User: Which surface of the target does this nanobody cover? The target is a VOC domain-containing protein from Pseudomonadota.

Target sequence: MNRFHVHLNVADLEAGIRFYSALFAAEPAVRKPDYAKWMLEDPRVNFAISNTGRAPGIDHLGIQVDAAAALAEFGRRLDAAGTTVVPEEAAICCYAHSDKLWIEDPQGTRWETFHTTGDATTYYAGEAACATDGAACTPHVAAMTPKPATPTASCCAPKSGCC

Starting nanobody: QVQLVESGGGLVQAGGSLRLSCAASESISSFYRMGWFRQAPGPEREFVATIITSDGRTYYRNSVKGRFTISRDNAKNTVYLQMNNMKPEDTAVYYCAAQIPYRPPLPSDYDYWGQGTQVTVSS

This is the structural model for those sequences.
Amino acid sequence: MNRFHVHLNVADLEAGIRFYSALFAAEPAVRKPDYAKWMLEDPRVNFAISNTGRAPGIDHLGIQVDAAAALAEFGRRLDAAGTTVVPEEAAICCYAHSDKLWIEDPQGTRWETFHTTGDATTYYAGEAACATDGAACTPHVAAMTPKPATPTASCCAPKSGCC
Amino acid sequence: QVQLVESGGGLVQAGGSLRLSCAASESISSFYRMGWFRQAPGPEREFVATIITSDGRTYYRNSVKGRFTISRDNAKNTVYLQMNNMKPEDTAVYYCAAQIPYRPPLPSDYDYWGQGTQVTVSS
Repeated sequence: MNRFHVHLNVADLEAGIRFYSALFAAEPAVRKPDYAKWMLEDPRVNFAISNTGRAPGIDHLGIQVDAAAALAEFGRRLDAAGTTVVPEEAAICCYAHSDKLWIEDPQGTRWETFHTTGDATTYYAGEAACATDGAACTPHVAAMTPKPATPTASCCAPKSGCC
Repeated sequence: QVQLVESGGGLVQAGGSLRLSCAASESISSFYRMGWFRQAPGPEREFVATIITSDGRTYYRNSVKGRFTISRDNAKNTVYLQMNNMKPEDTAVYYCAAQIPYRPPLPSDYDYWGQGTQVTVSS
């Protein structure tokens, strides 16, 4: 059974957690300093919020599937319809490992279809990645990116949102 | 200011090969992801291939898997697209793109773009 996914960027994570816990009458299933997630059964929703310094509002929508075959079927169907589908297998984002397909709708809304394959200890893979070939890593991380999501704000990698 | 310069485009017969290069004005290890996109006549720029610079993972559009290979040379600050067994459907302007912080690999989420290089596959 598929689960609808919503990921919001919020300015104040603790205020968001209080509000959504009350709205859903449930505590987050995952709670980290920069991220919280509710896994609801009614409605069947994976609802996530992040404070990574990106502008508040909807970061992306998605569909969580239970099997790799279901994800492959989304890919085939969207390819047949002529939609640009961008795969990202073995991704780490939002404290999870997943295989995912990214799509942008005609209005520019990001959609993610994904199959979660396990937990991760970091928000995304890039936090230590620059050192994997012996080069200094950045980014970052607290340190800032060249992208305008600065306020957002800050540096280094933990600021990117997905899943 | 990052600049990306594509080269290697041109005319090739169906079944032939071309290799595109994308030279960056700074170290490509500073980018999270680089990729190739293409635009045929029509409104949409389509994904071709991407590479994660830290670990070399690659992702391909289904229609090019097995024919195209993305690769990189950190010493030359260059990303390549080797295109083999080319088909008329591969005719397009090819663009190199780079993304510094992690973002989804969608065209709207790339920070820097090259000017494009024309590839034409004759039947």

Reply: It covers a patch of strands and neighbouring loops, where the target's Val86, Pro87 and Trp102 offer nonpolar surface among the charged Arg54, Glu88, Glu104 and Arg110. The binder lays CDR3 across target Trp102 and CDR2 along the stretch from target Pro87 to Ala90. Numbering is sequential along each chain, with no antibody scheme. All structures and binding effects here come from computational prediction, not from measurement in a laboratory.

User: Call the best design so far the template. What do L106S and S108G do in the first trial?

Reply: Predicted affinity falls sharply, and the starting design remains the template. In its CDR3, Leu106 rests against target Trp102, Ile103, Glu104 and Arg110, while binder Ser108 hydrogen-bonds to target Glu104. The variant cannot be placed reliably, so its contacts are unknown. Losing leucine's nonpolar bulk is a plausible cause, but the trial does not separate the two changes.

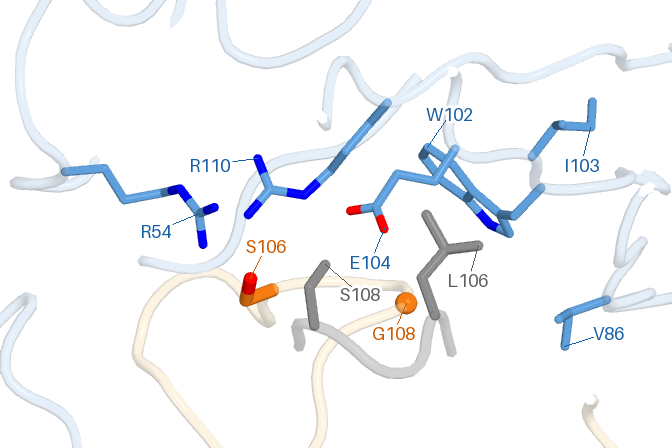
L106S and S108G, overlaid on the earlier design's pose, with old side chains gray, new ones orange and target residues, including Trp102, Glu104 and Arg110, blue. The close-ups each come from a single predicted structure, whose polar contacts are dashed; only those that persist from model to model count as bonds in the text.

User: What about Y59H in CDR2?

Reply: The predicted effect is neutral, so the template keeps Tyr59. Like tyrosine, histidine lies along target Pro87, Glu88 and Glu89 and hydrogen-bonds to the Glu89 backbone, although the pose shifts. One flat, polar ring seems able to stand in for another.

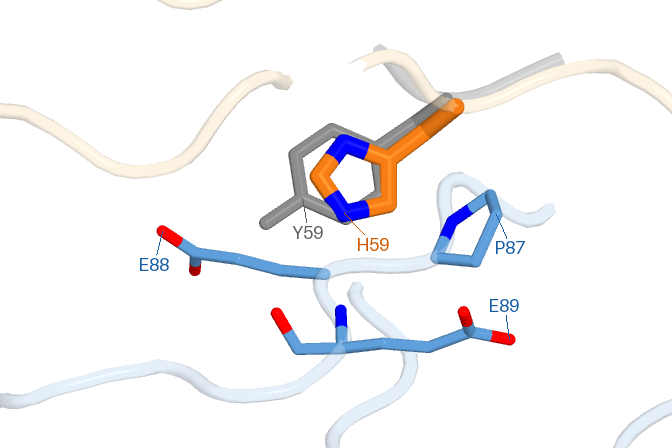
Y59H beside target Pro87, Glu88 and Glu89.

User: How do Y102G and S108R in CDR3 fare?

Reply: Predicted affinity rises, and both changes enter the template. Binder Tyr102 touches target Tyr124 and hydrogen-bonds to target Glu88; glycine instead makes backbone hydrogen bonds to target Arg54 and Tyr124. Binder Arg108 replaces serine's hydrogen bond to target Glu104 with a salt bridge and bonds to the target Gly108 backbone, despite nearing the like charge of target Arg110. As the pose shifts, binder Tyr32 meets target Tyr124. A more closely fitting loop, the new charge pair, or both could explain the gain.

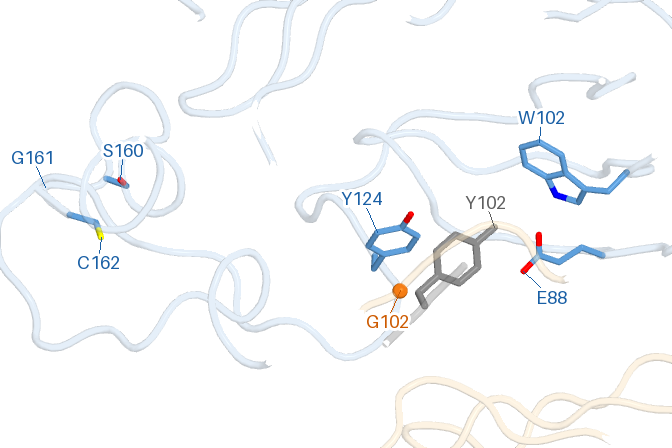
Y102G with target residues including Glu88, Trp102 and Tyr124.

User: And Y32R in CDR1?

Reply: This variant is expected to be a weaker binder and is dropped. Arginine still touches target Tyr124, but the pose shifts and binder Arg103 loses its contact with target Arg54. A tyrosine ring may suit the target's aromatic side chain better than a flexible, charged one does.

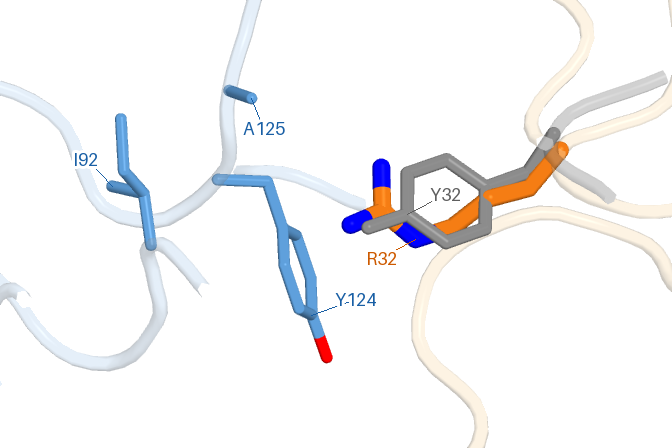
Y32R near target Ile92, Tyr124 and Ala125.

User: What happens with Y32A and P101L?

Reply: The predicted effect is negative, leaving the template as it is. Alanine loses the tyrosine's contact with target Tyr124. In CDR3, Pro101 touches target Met144, whereas leucine meets target Ala143. The result again suggests a use for the ring at binder position 32, though replacing a rigid proline could also cost something.

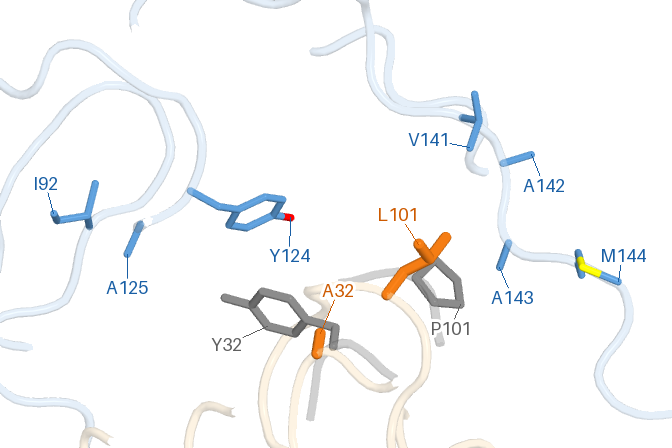
Y32A and P101L with target residues including Tyr124, Ala143 and Met144.

User: What do R103H and P104T do in CDR3?

Reply: The variant is superior by the score and becomes the template. Binder Arg103 lies against target Arg54, another positive side chain. Histidine keeps that contact, reaches target Arg110 and hydrogen-bonds to target Asp59. A mostly neutral, polar ring plausibly fits better between two arginines. Binder Thr104 keeps proline's contact with target Trp102 but not with Arg110, and in the shifted pose binder Ser54 bonds to the target Ala125 backbone. Neither change can take sole credit.

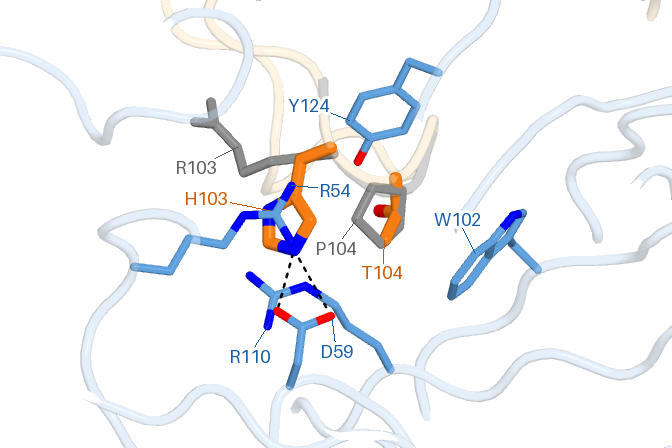
R103H and P104T with target Arg54, Asp59, Trp102 and Arg110.

User: How about I100K with P101G, in the same loop?

Reply: Predicted affinity is about level, and neither change is kept. Binder Ile100 only grazes target Lys147 and Pro158, and lysine is similarly peripheral at target Ser160 and Cys162. Glycine gives up proline's contacts with target Met144 and Lys147, and hydrogen bonds to target Ala125 and Arg54 disappear elsewhere. The contacts do not explain why these losses cost so little.

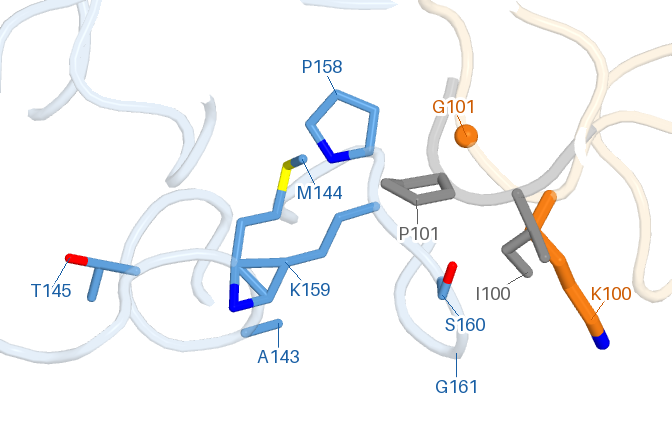
I100K and P101G with target residues including Met144, Pro158 and Ser160.

User: What comes of Y59A and H103L?

Reply: The predicted effect is strongly negative, so the template stands. Binder Ala59 reaches only target Pro87, losing Glu88, Glu89 and the backbone hydrogen bond. Binder Leu103 still touches target Arg54, but leaves Arg110 and cannot hydrogen-bond to target Asp59. Each change removes both packing and a polar bond, so either could drive the fall.

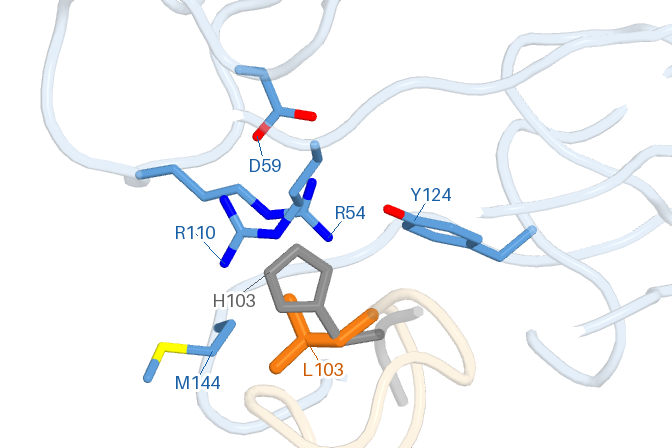
H103L with target residues including Arg54, Asp59 and Arg110.

User: And I52R in CDR2?

Reply: This is expected to be a stronger binder, and Arg52 joins the template. Isoleucine has no consistent contact with the target, whereas arginine hydrogen-bonds to the target Ala90 backbone and leans on target Ala125. The pose shifts, costing binder Ser54 and Arg57 their hydrogen bonds to that same area and binder Lys65 its salt bridge with target Glu89. Arginine's long reach and polar tip apparently outweigh those losses.

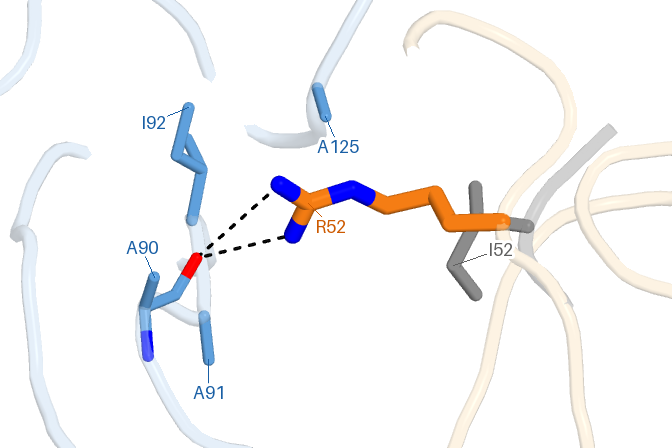
I52R beside target Ala90, Ala91, Ile92 and Ala125.

User: What does L106W do in CDR3?

Reply: Predicted affinity falls steeply, and the template keeps Leu106. Tryptophan retains leucine's contacts with target Trp102, Ile103 and Arg110 and adds target Thr84, Val86 and Glu104. However, the pose shifts, and packing is lost between binder Pro105 and target Glu88 and between binder Arg108 and target Glu104. The large ring may gain its contacts by unseating its neighbours.

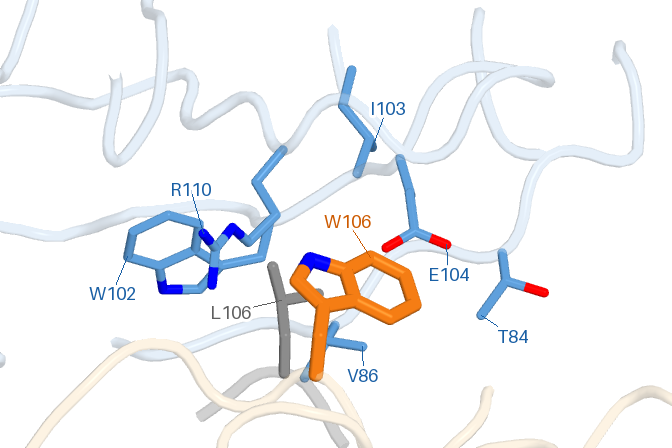
L106W among target Thr84, Val86, Trp102, Ile103, Glu104 and Arg110.

User: How does the trial of Y59W and I100G go?

Reply: It roughly ties with the template and is not carried forward. Binder Trp59 preserves tyrosine's contacts along target Pro87 to Glu89 and adds a hydrogen bond to Glu89, with no evident benefit. Neither isoleucine nor glycine at binder position 100 engages the target steadily. Again, a ring that can hydrogen-bond seems sufficient at binder position 59.

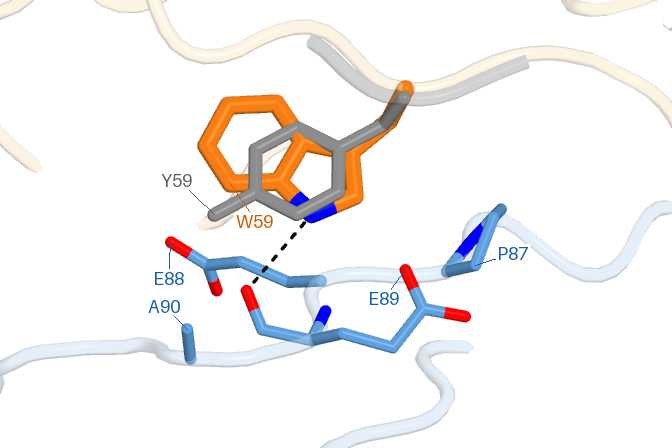
Y59W beside target Pro87, Glu88, Glu89 and Ala90.

User: What if Y59H is paired with D109E in CDR3?

Reply: The pair is far inferior by the score and is discarded. Histidine keeps the tyrosine's contacts, and glutamate keeps the aspartate's salt bridge with target Arg110, so the contacts offer no clear explanation. Because Y59H alone is neutral, suspicion falls on the longer glutamate, which may force the shift in pose. That comparison uses an earlier template, however, so it is not conclusive.

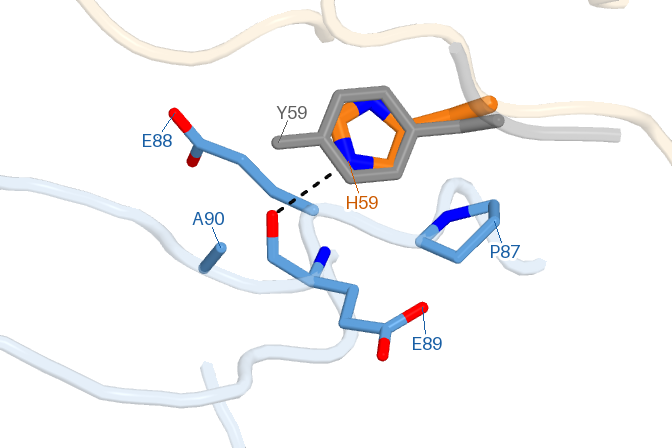
Y59H with target Pro87, Glu88, Glu89 and Ala90.

User: And Y59L with G102S?

Reply: Predicted affinity falls, and the template is unchanged. Binder Leu59 touches target Pro87 and Glu89 but loses Glu88 and the backbone hydrogen bond. Binder Ser102 merely brushes target Arg54 and Tyr124, where glycine makes backbone hydrogen bonds. The pose shifts and binder Pro101 picks up both partners, apparently without making up the difference. Either change could be responsible.

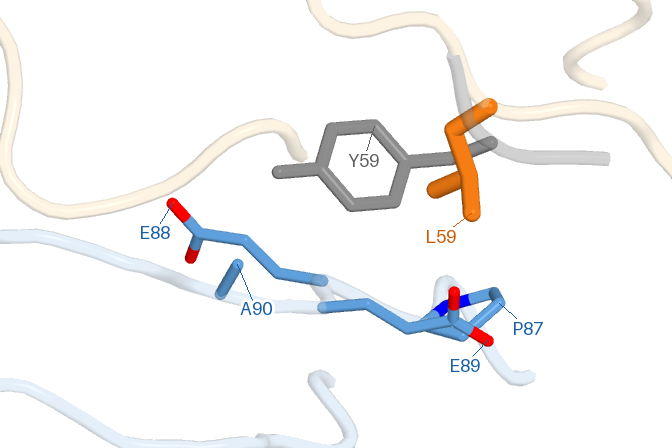
Y59L near target Pro87, Glu88, Glu89 and Ala90.

User: What about R57M in CDR2 with P105M in CDR3?

Reply: A much weaker binder is expected, so neither change stays. Binder Arg57 rests on target Ala90, which methionine hardly reaches. Binder Met105 keeps proline's contacts with target Val86 and Glu88 but loses Trp102. In the shifted pose, binder Phe47 and Tyr59 both leave target Pro87. Proline may hold the loop in a shape that seats the wider interface, though its role is not isolated.

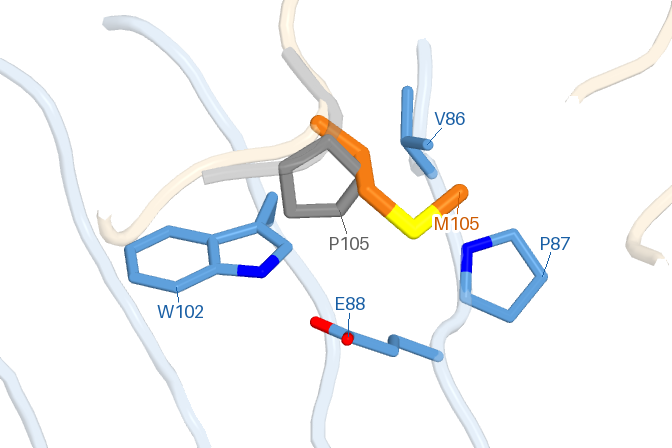
P105M among target Val86, Pro87, Glu88 and Trp102.

User: What is the effect of D111N in CDR3?

Reply: Predicted affinity hardly moves, and the template retains Asp111. Uncharged asparagine loses the aspartate's salt bridge with target Lys147 and finds no lasting partner. That bridge probably contributes little, as is common for charge pairs accessible to water.

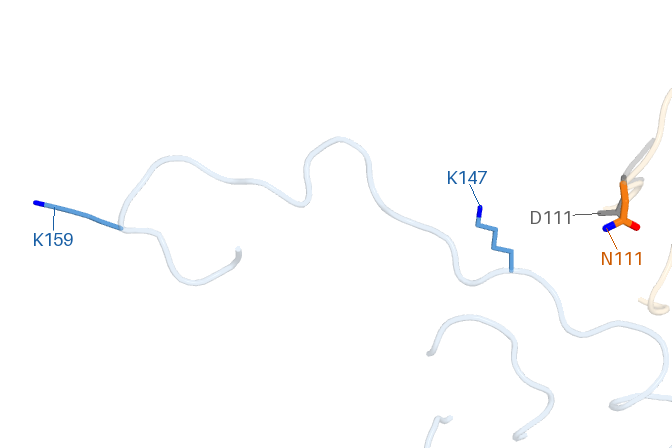
D111N near target Lys147 and Lys159.

User: How do R108D and D109Y fare together?

Reply: The predicted effect is about neutral, so the template holds. Binder Asp108 trades arginine's salt bridge with target Glu104 for one with target Arg110, while sitting near Glu104's like charge. Binder Tyr109 gives up the aspartate's bridge, lies against target Arg54, Asp59 and Arg110, and hydrogen-bonds to Asp59. The pose shifts, and binder Gly102 loses its backbone bonds. The changes may compensate for each other, since target Arg110 still has an acidic partner.

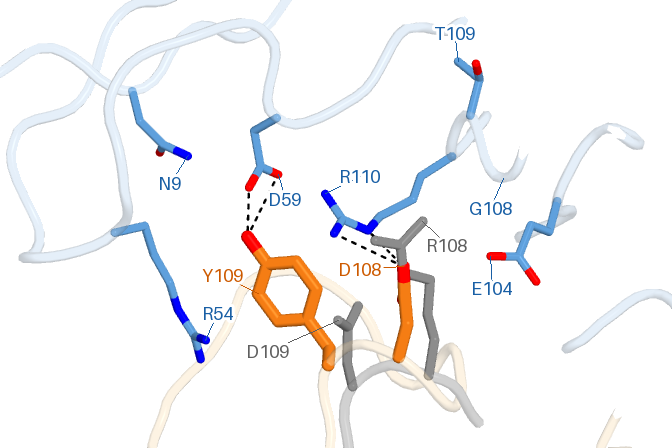
R108D and D109Y with target residues including Arg54, Asp59, Glu104 and Arg110.

User: Which design is best overall?

Reply: The template carrying I52R, Y102G, R103H, P104T and S108R. It is expected to be a much stronger binder than the starting design, and its interface is predicted with confidence.

Final sequence: QVQLVESGGGLVQAGGSLRLSCAASESISSFYRMGWFRQAPGPEREFVATIRTSDGRTYYRNSVKGRFTISRDNAKNTVYLQMNNMKPEDTAVYYCAAQIPGHTPLPRDYDYWGQGTQVTVSS

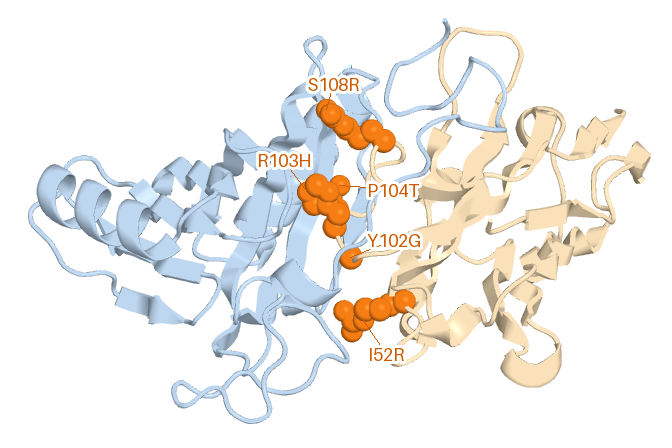
The whole final complex, with the target pale blue, the binder pale orange and side chains that differ from the start as orange spheres.

User: What does this target want from a binder?

Reply: The predictions favor a compact nonpolar centre, with binder Pro105 and Leu106 against target Trp102. Along the stretch from target Pro87 to Ala90, they favor side chains that hydrogen-bond to the backbone: a polar aromatic ring at binder position 59 and arginine at 52, the only gain traced to a single change. Binder Tyr32 appears to suit target Tyr124.

Around target Arg54, Asp59 and Arg110, they favor binder Gly102 for backbone bonding, His103 for polar contact without arginine's charge, and an aspartate to pair with target Arg110. Binder Arg108 complements target Glu104, though another arrangement of positions 108 and 109 does about as well. Much of this rests on paired changes.

Binder positions 100 and 111 look tolerant. The clearest things to avoid are tryptophan at 106 and arginine at 32. Paired trials also caution against shrinking 106, removing the ring at 59, putting leucine at 103, replacing Gly102 or Pro105, and lengthening Asp109 to glutamate. Extra contacts alone do not ensure higher predicted affinity, so each change needs judging by its effect on its neighbours too.